Substitutions in an antibody Fv against a bacterial SPOR domain-containing protein

The target was a bacterial SPOR domain-containing protein: MPDTSKIINGKKFMWDFVIYESKKEAQDLMQKFKDDGFEVELIEEENKYLLYTRRVVTEIVVEGEAPV

The starting Fv, numbered sequentially along each chain, was: VH: EVKLVESGEGLVKPGGSLKLSCAASGFTFSSYFMSWVRQTPEKRLDWVAYISSGGHLMYYADTVKGRFTISRDNARNTLYLQMSSLKSEDTAMYYCTREFLDDDDEYMDVWGTGTTVTVSS VL: DIVMTQSQKFMSTSVGDRVSVTCKASQNVYYYLAWYQQKSGQSPKVVIYSGRNRYSGVPDRFTGSGSGTDFTLTISNVQSEDLAEYFCHQNFSPLWTFGGGTKLEIK

Backbone model:
């Protein structure tokens, strides 16, 4: 069973609880997670693929609030 | 003021279903991850479910996996918990919580007032 | 699951004293640990995050320490308003878990 979290480059990453059989499938999901505000690491184990995500602070979008 | 208000309390028989809602105000709801946490009659706190701001990543406690579904409607600033196949052990006060990100750590910086679910014959 | 153990269920102290609430994780959670305070009839509130950082508005008398598996919440110069139950919570690994709580009584 994959680790549910691991430290990668000093930062906490969390497994999405999916074991991907296809690298392409995993890579497509990586982009979706990146668009949802995550850093994502792909790890290959025994011809299977794991995605580990880390929530990141995106640039603050203040332009959508009405100015005074 | 940042505010979370749960609703949908109920008394339900085992095997029944109930849907909880959490109305959010005072912050940009769509930018925050959210969780449900419950407090049992014995006062233990159990994390229940967690959802990302876009709704693409969800985690469930093993005790509710397959029976509960967390969801959100960002246009309506509302978090939901659909509960089915309810058991007596699901009896608790259910809190809606906001998951704040501070650098590399998350914590629940805002909690709602809670709504009671009672599962009893 | 990572089991969070608070070995003392109840603690009694006096105003002005120093009290320490302990929390032990069954495995390394690094510094991803928060402390929550719950006063009677209220929702929990975070007081310490990342092991040692005070949440905004929390008095300096609250101090978090420890890392890895052993964590301590210390309240110095205890005040009557500190009467509450205190829960530790690991945020290192889903599925996230709380300690069983420690109820602090002020004599």
């Amino acid at each position: 069973m994959p680790d549910t979290s691991k430290i990668i480059n000093g930062k906490k990453f969390m497994w999405d609880f999916v074991i991907y059989e296809s690298k392409k499938e995993a890579q497509d999901l990586m982009q979706k997670f990146k668009d949802d505000g995550f850093e994502v690491e792909l790890i290959e184990e025994e011809n299977k693929y794991l995605l580990y995500t880390r929530r990141v602070v995106t640039e603050i979008v203040v332009e959508g609030e009405a100015p005074v | 003021e940042v505010k979370l208000v749960e609703s949908g309390e109920g008394l339900v028989k085992p095997g029944g279903s109930l849907k909880l809602s959490c109305a959010a105000s005072g912050f940009t709801f769509s930018s925050y991850f959210m969780s449900w946490v419950r407090q049992t009659p014995e006062k233990r706190l159990d994390w229940v479910a967690y959802i990302s701001s876009g709704g693409h990543l969800m985690y469930y406690a093993d005790t509710v996996k397959g029976r509960f579904t967390i969801s959100r409607d960002n246009a309506r600033n509302t978090l939901y918990l659909q509960m089915s196949s309810l058991k007596s052990e699901d009896t608790a006060m259910y809190y809606c919580t906001r998951e704040f990100l501070d650098d590399d750590d998350e914590y629940m910086d805002v909690w709602g007032t809670g709504t009671t679910v009672t599962v009893s014959s | 699951d990572i089991v969070m153990t608070q070995s003392q269920k109840f603690m009694s102290t006096s105003v002005g004293d120093r009290v320490s609430v302990t929390c032990k994780a069954s495995q390394n959670v690094y510094y991803y640990l928060a402390w929550y305070q719950q006063k009677s009839g209220q929702s929990p509130k975070v007081v310490i995050y990342s092991g040692r950082n005070r949440y905004s508005g929390v008095p300096d008398r609250f101090t978090g320490s420890g890392s890895g598996t052993d964590f301590t919440l210390t309240i110095s110069n205890v005040q009557s308003e500190d009467l509450a139950e205190y829960f530790c919570h690991q945020n290192f690994s889903p599925l996230w878990t709380f300690g069983g709580g420690t109820k602090l009584e002020i004599k």

All structures and outcomes below came from a predictive model rather than from measurement, and real binding may differ.

The first trial changed G to S at VH position 55, in CDR-H2. The predicted change in binding was an increase. The glycine had no stable contact with the target, whereas the serine made a backbone hydrogen bond with target D36, and VH S53 and H56 gained hydrogen bonds to the same aspartate. Replacing a flexible glycine may have settled the loop around it. This design became the running best.

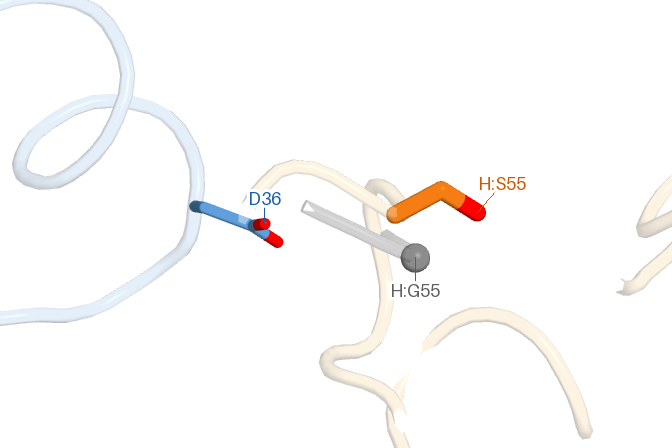
G to S at VH position 55 beside target D36, with the old residue in gray, the new one in orange and the target in blue. Throughout, dashed lines are the polar contacts of just the one model drawn; the description keeps to bonds found in a majority of the models.

The second trial combined S to R at VH position 55 with L to R at VH position 101, in CDR-H3. From what the model said, the pair likely diminished binding greatly. VH L101 had rested against target R55, V56 and V57; the arginine kept only target R55, bringing two positive charges together. The other arginine made no lasting contact, and CDR-H2 lost hydrogen bonds to target D36. Either change could have contributed, and neither was kept.

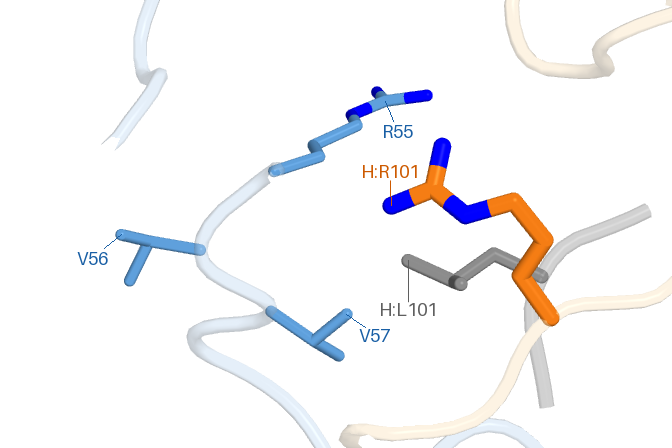
L to R at VH position 101, with target R55, V56 and V57.

The third trial changed L to R at VH position 57, in CDR-H2. In comparison to the running best, this binder showed a large loss of predicted affinity. The leucine had lain against target D16, F33 and F38. The arginine gained a hydrogen bond to target T53 but left target F33, while VH S55 and H56 lost hydrogen bonds to target D36. This partly aromatic patch seemed to suit a hydrophobic side chain better than a long, charged one.

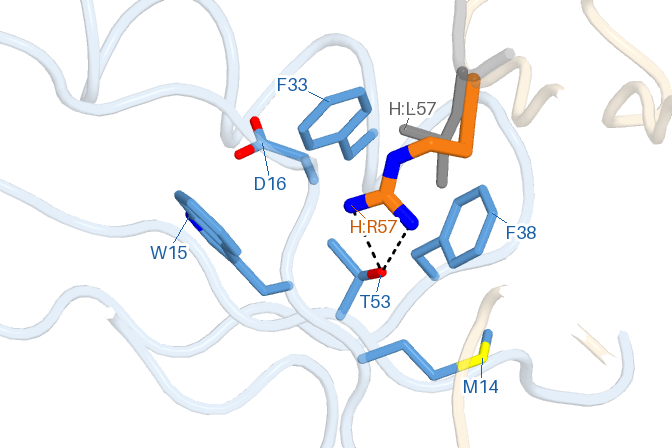
L to R at VH position 57, with target D16, F33, F38 and T53.

The fourth trial changed S to K at VH position 53, also in CDR-H2. Per the model, it probably enhanced recognition of the target. The serine's hydrogen bond to target D36 gave way to a backbone hydrogen bond and packing against that residue. VH Y59 gained contact with target M14 and W15, although VH S55 lost its bond to target D36. A long, positive side chain plausibly suited this acidic spot, and the lysine was carried forward.

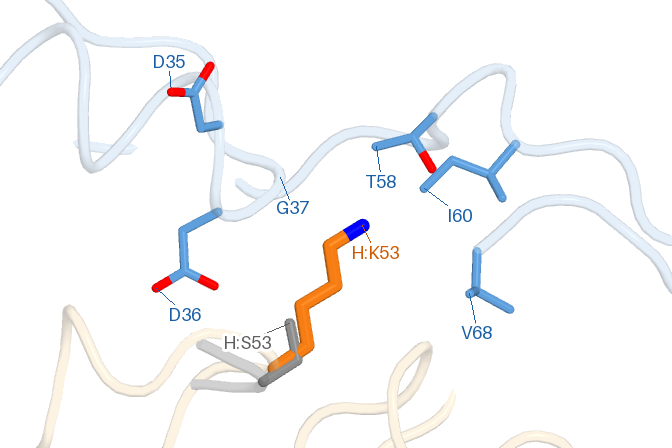
S to K at VH position 53, with target D35, D36, G37 and T58.

The fifth trial changed Y to F at VL position 32, in CDR-L1. The variant's predicted affinity decreased sharply. Both rings lay against target K12, so the local contact did not explain the drop. Elsewhere, VH E99 and D104 lost hydrogen bonds to target R55 and K12, respectively, while VH Y50 reached target R55 and VH D103 paired with target K11. The tyrosine's hydroxyl may have helped to hold the neighboring CDR-H3 in place.

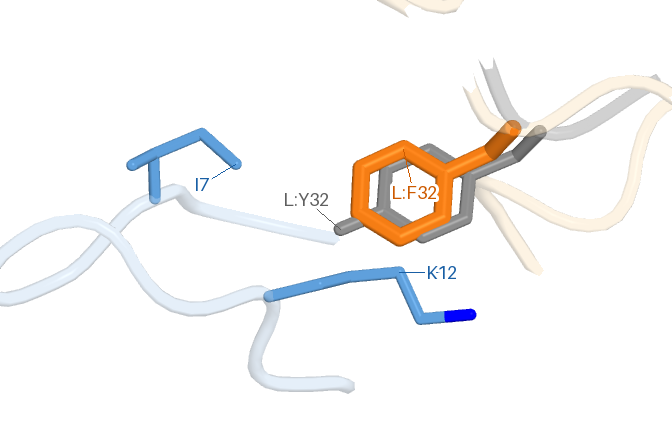
Y to F at VL position 32, with target I7 and K12.

The sixth trial paired S to K at VH position 55 with Y to Q at VL position 32. The computed effect on binding was a large decrease. The serine had only grazed target D36, while the tyrosine had leaned on target K12. The model could not place this variant reliably, so its contacts were unknown. The previous trial made loss of the tyrosine a plausible cause, but the two substitutions were not separated.

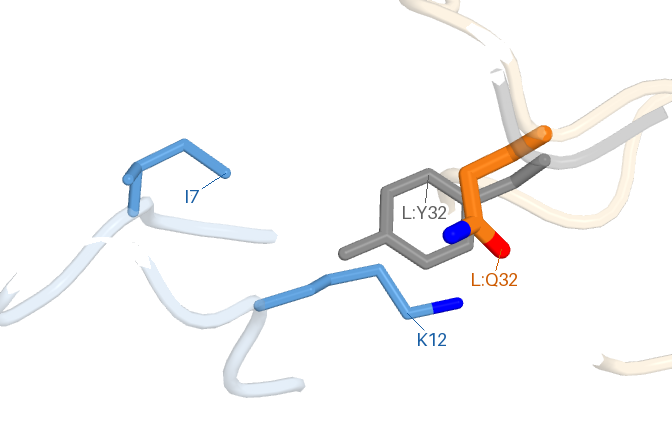
Y to Q at VL position 32, with target I7 and K12.

The seventh trial changed H to Y at VH position 56, in CDR-H2. Going by the model, this likely had little effect on binding. Like the histidine, the tyrosine sat against target K32, F33 and D36 and made a backbone hydrogen bond with the aspartate. The histidine's other hydrogen bond to target D36 disappeared, as did that of VH K53, while VH D103 gained a salt bridge with target K11. Either ring appeared able to cover this stretch of helix, and the running best kept its histidine.

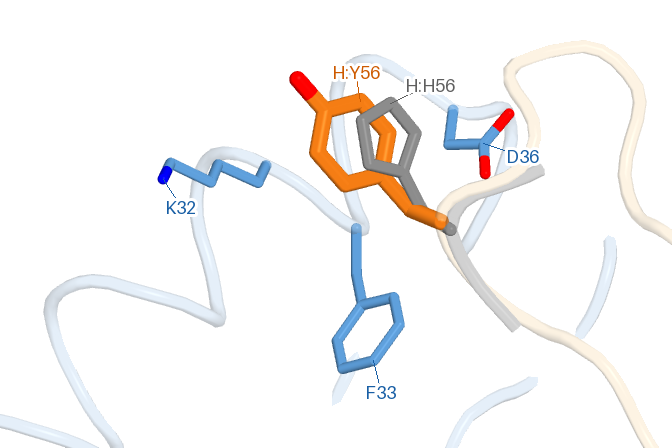
H to Y at VH position 56, with target K32, F33 and D36.

The eighth trial combined Y to N at VH position 32, in CDR-H1, with E to V at VH position 99, in CDR-H3. Compared with the running best, the binder showed a gain in predicted affinity. The asparagine gave up the tyrosine's contact with target V68. The valine retained the glutamate's backbone hydrogen bond to target R55, which needed no acidic side chain. VL P94 now packed against target T4, but it and VL S93 lost their hydrogen bonds to that residue, and VL W96 left target M14. These contacts did not explain the gain, and neither substitution could be credited alone. Both were carried forward.

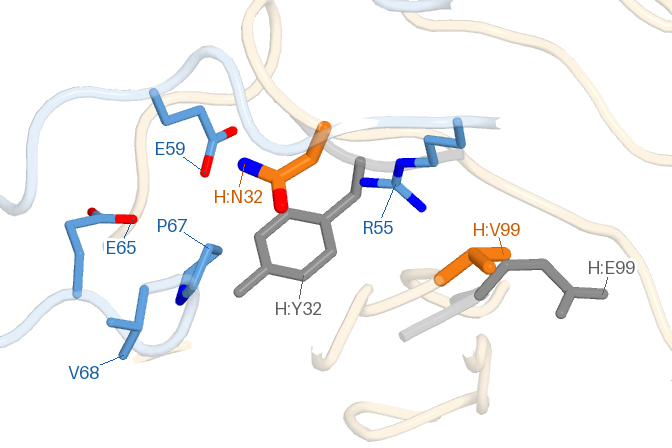
Y to N at VH position 32 and E to V at VH position 99, with target R55, E59, E65, P67 and V68.

The ninth trial changed K to H at VH position 53. Per the model, it probably impaired recognition of the target. In the running best, the lysine had both packing and a backbone hydrogen bond with target D36, plus a hydrogen bond to target T58. The histidine only brushed the aspartate, and VH S52 and G54 lost their bonds to it too. A shorter, mostly neutral ring apparently could not replace the lysine's reach and charge.

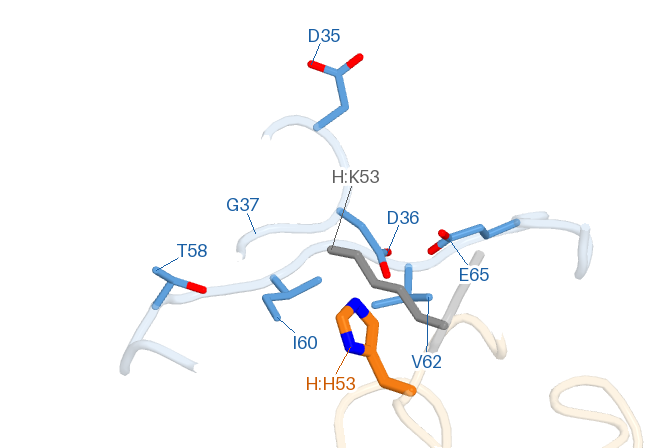
K to H at VH position 53, with target D35, D36, G37 and T58.

The tenth trial changed L to D at VH position 101. The variant's modelled affinity decreased. The aspartate formed a salt bridge with target R55 and still touched target V57, and VH D103 gained a salt bridge with target R54. However, the leucine's contact with target V56 was lost, as was the packing of VH E106 against target R55. Nonpolar coverage here seemed to be worth more than extra charge pairs, which carry a cost in shedding water.

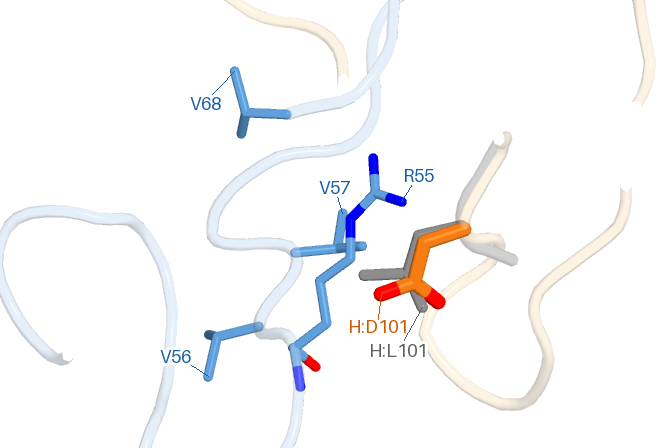
L to D at VH position 101, with target R55, V56 and V57.

The eleventh trial joined F to V at VH position 33, in CDR-H1, with Y to R at VL position 32. The expected change in binding was a steep decrease. The phenylalanine had lain against target F38 and R55, and the tyrosine against target K12, but the variant had no dependable modelled arrangement on the target. Valine may have left a gap, or arginine may have repelled target K12; the trial could not tell these apart.

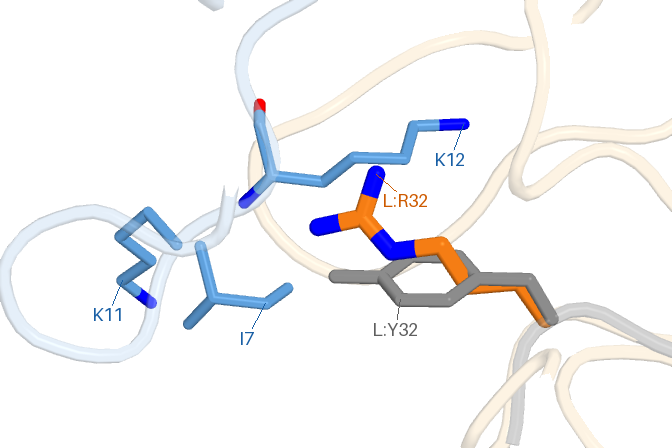
Y to R at VL position 32, laid onto the earlier design's pose, with target I7, K11 and K12.

The twelfth trial changed S to R at VH position 55 alone. From what the model said, this likely left binding about the same. Both residues merely skimmed target D36, so the side chain appeared to matter little by this stage, and the serine stayed. In hindsight, this pointed to the arginine at VH position 101 as the main problem in the second trial, although CDR-H2 had changed since then.

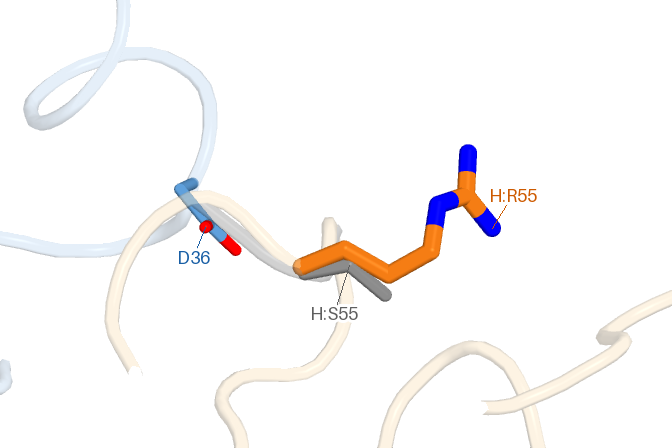
S to R at VH position 55, with target D36.

The thirteenth trial combined S to R at VH position 55 with P to I at VL position 94, in CDR-L3. Relative to the running best, this binder showed a large loss of computed affinity. The arginine again hardly met target D36 and had been neutral alone, which implicated the isoleucine. The proline had nestled against target T4, M14 and F17. The isoleucine kept the latter two and added a backbone hydrogen bond to target S5, but it lost target T4, and VH Y59 came away from target M14. Proline's compact, rigid ring probably shaped the loop to this surface.

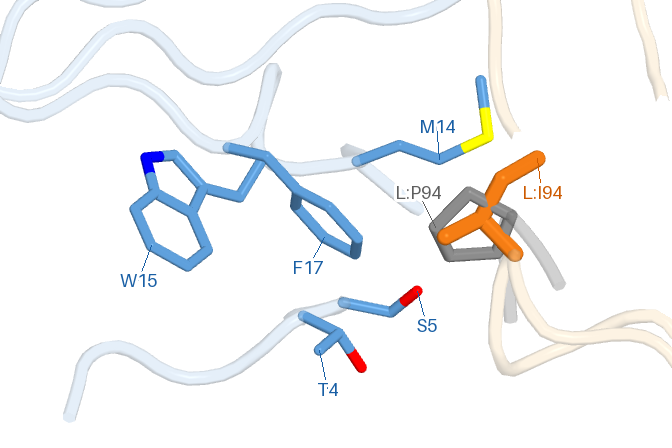
P to I at VL position 94, with target T4, S5, M14 and F17.

The fourteenth trial changed S to R at VH position 52, in CDR-H2. According to the model, it probably impaired recognition severely. The serine had hydrogen bonded to target D36 while tucked against target F38. The variant's placement was too uncertain to give new contacts, but a site that fitted serine may simply have lacked room for arginine.

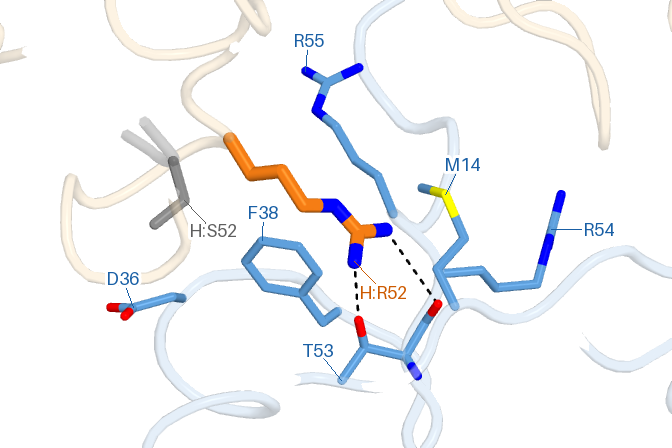
S to R at VH position 52, with target D36, F38 and R55.

The fifteenth trial paired R to E at VH position 98, at the base of CDR-H3, with P to K at VL position 94. The variant's predicted affinity fell steeply. Of the proline's partners, target T4, M14 and F17, the lysine kept only the methionine, which VH Y59 again left. This fitted a need for proline. Neither residue at VH position 98 held a contact with the target, but the charge reversal could have disturbed CDR-H3 from within, so the cause remained unresolved.

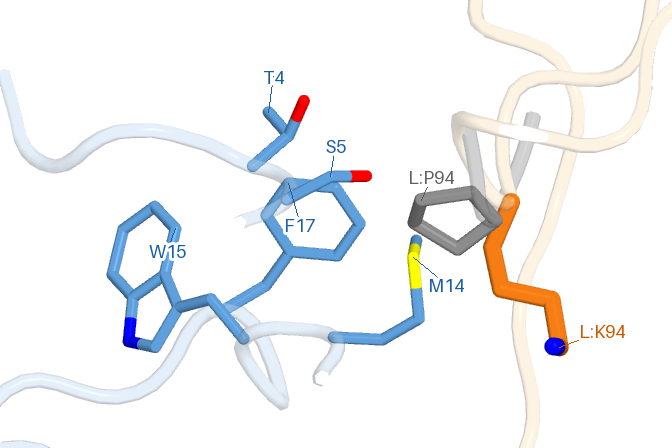
P to K at VL position 94, with target T4, M14 and F17.

The sixteenth trial changed F to L at VH position 33. The predicted effect on binding was a decrease. The phenylalanine had spanned target F38 and R55, whereas the leucine reached only the arginine. New contacts of VH L57 with target T53 and VH Y59 with target D16 apparently did not make up for the lost pairing of aromatic rings.

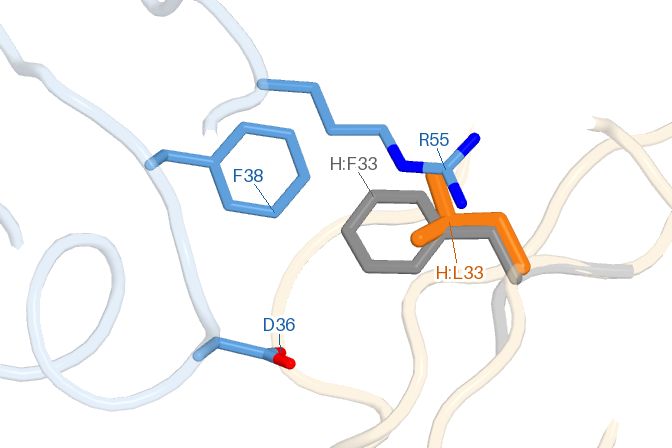
F to L at VH position 33, with target D36, F38 and R55.

The best design overall came from the eighth trial and was predicted to bind far better than the starting Fv. It carried four substitutions, all in VH: Y to N at position 32, S to K at position 53, G to S at position 55 and E to V at position 99.

Its sequence was: VH: EVKLVESGEGLVKPGGSLKLSCAASGFTFSSNFMSWVRQTPEKRLDWVAYISKGSHLMYYADTVKGRFTISRDNARNTLYLQMSSLKSEDTAMYYCTRVFLDDDDEYMDVWGTGTTVTVSS VL: DIVMTQSQKFMSTSVGDRVSVTCKASQNVYYYLAWYQQKSGQSPKVVIYSGRNRYSGVPDRFTGSGSGTDFTLTISNVQSEDLAEYFCHQNFSPLWTFGGGTKLEIK

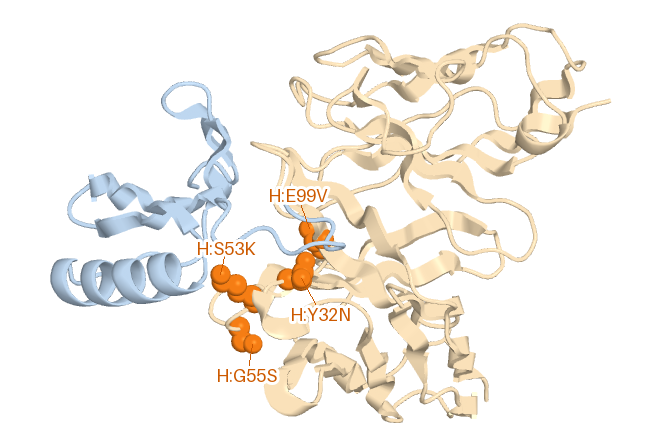
The whole final complex, with the target in pale blue, the binder in pale orange and the side chains that differ from the start as orange spheres.

Taken together, the predictions favored a binder that surrounded target D36 with hydrogen bonds from CDR-H2. That meant a small serine at VH position 52, lysine over serine or histidine at VH position 53, and serine over glycine at VH position 55, where arginine was later tolerated. Histidine and tyrosine served about equally at VH position 56. The model also favored hydrophobic packing: VH F33 and L57 against target F38, VH L101 along target R55 to V57, and VL P94 against target M14 and F17. Beside target K12 it preferred tyrosine at VL position 32, even over phenylalanine. VH N32 and V99 were supported only as a pair. The aromatic VH Y59, VL Y30 and VL F92 also carried the modelled interface, as did salt bridges from VH D104 and E106 to target R54 and R55, respectively, though none of these was varied.

The predictions argued against arginine at VH position 52 or 57, against giving up VH F33, VL Y32 or VL P94, and against aspartate, and probably arginine, at VH position 101. Where a hydrophobic side chain already fitted this target, they favored keeping it, even when a charged replacement offered a new hydrogen bond or salt bridge.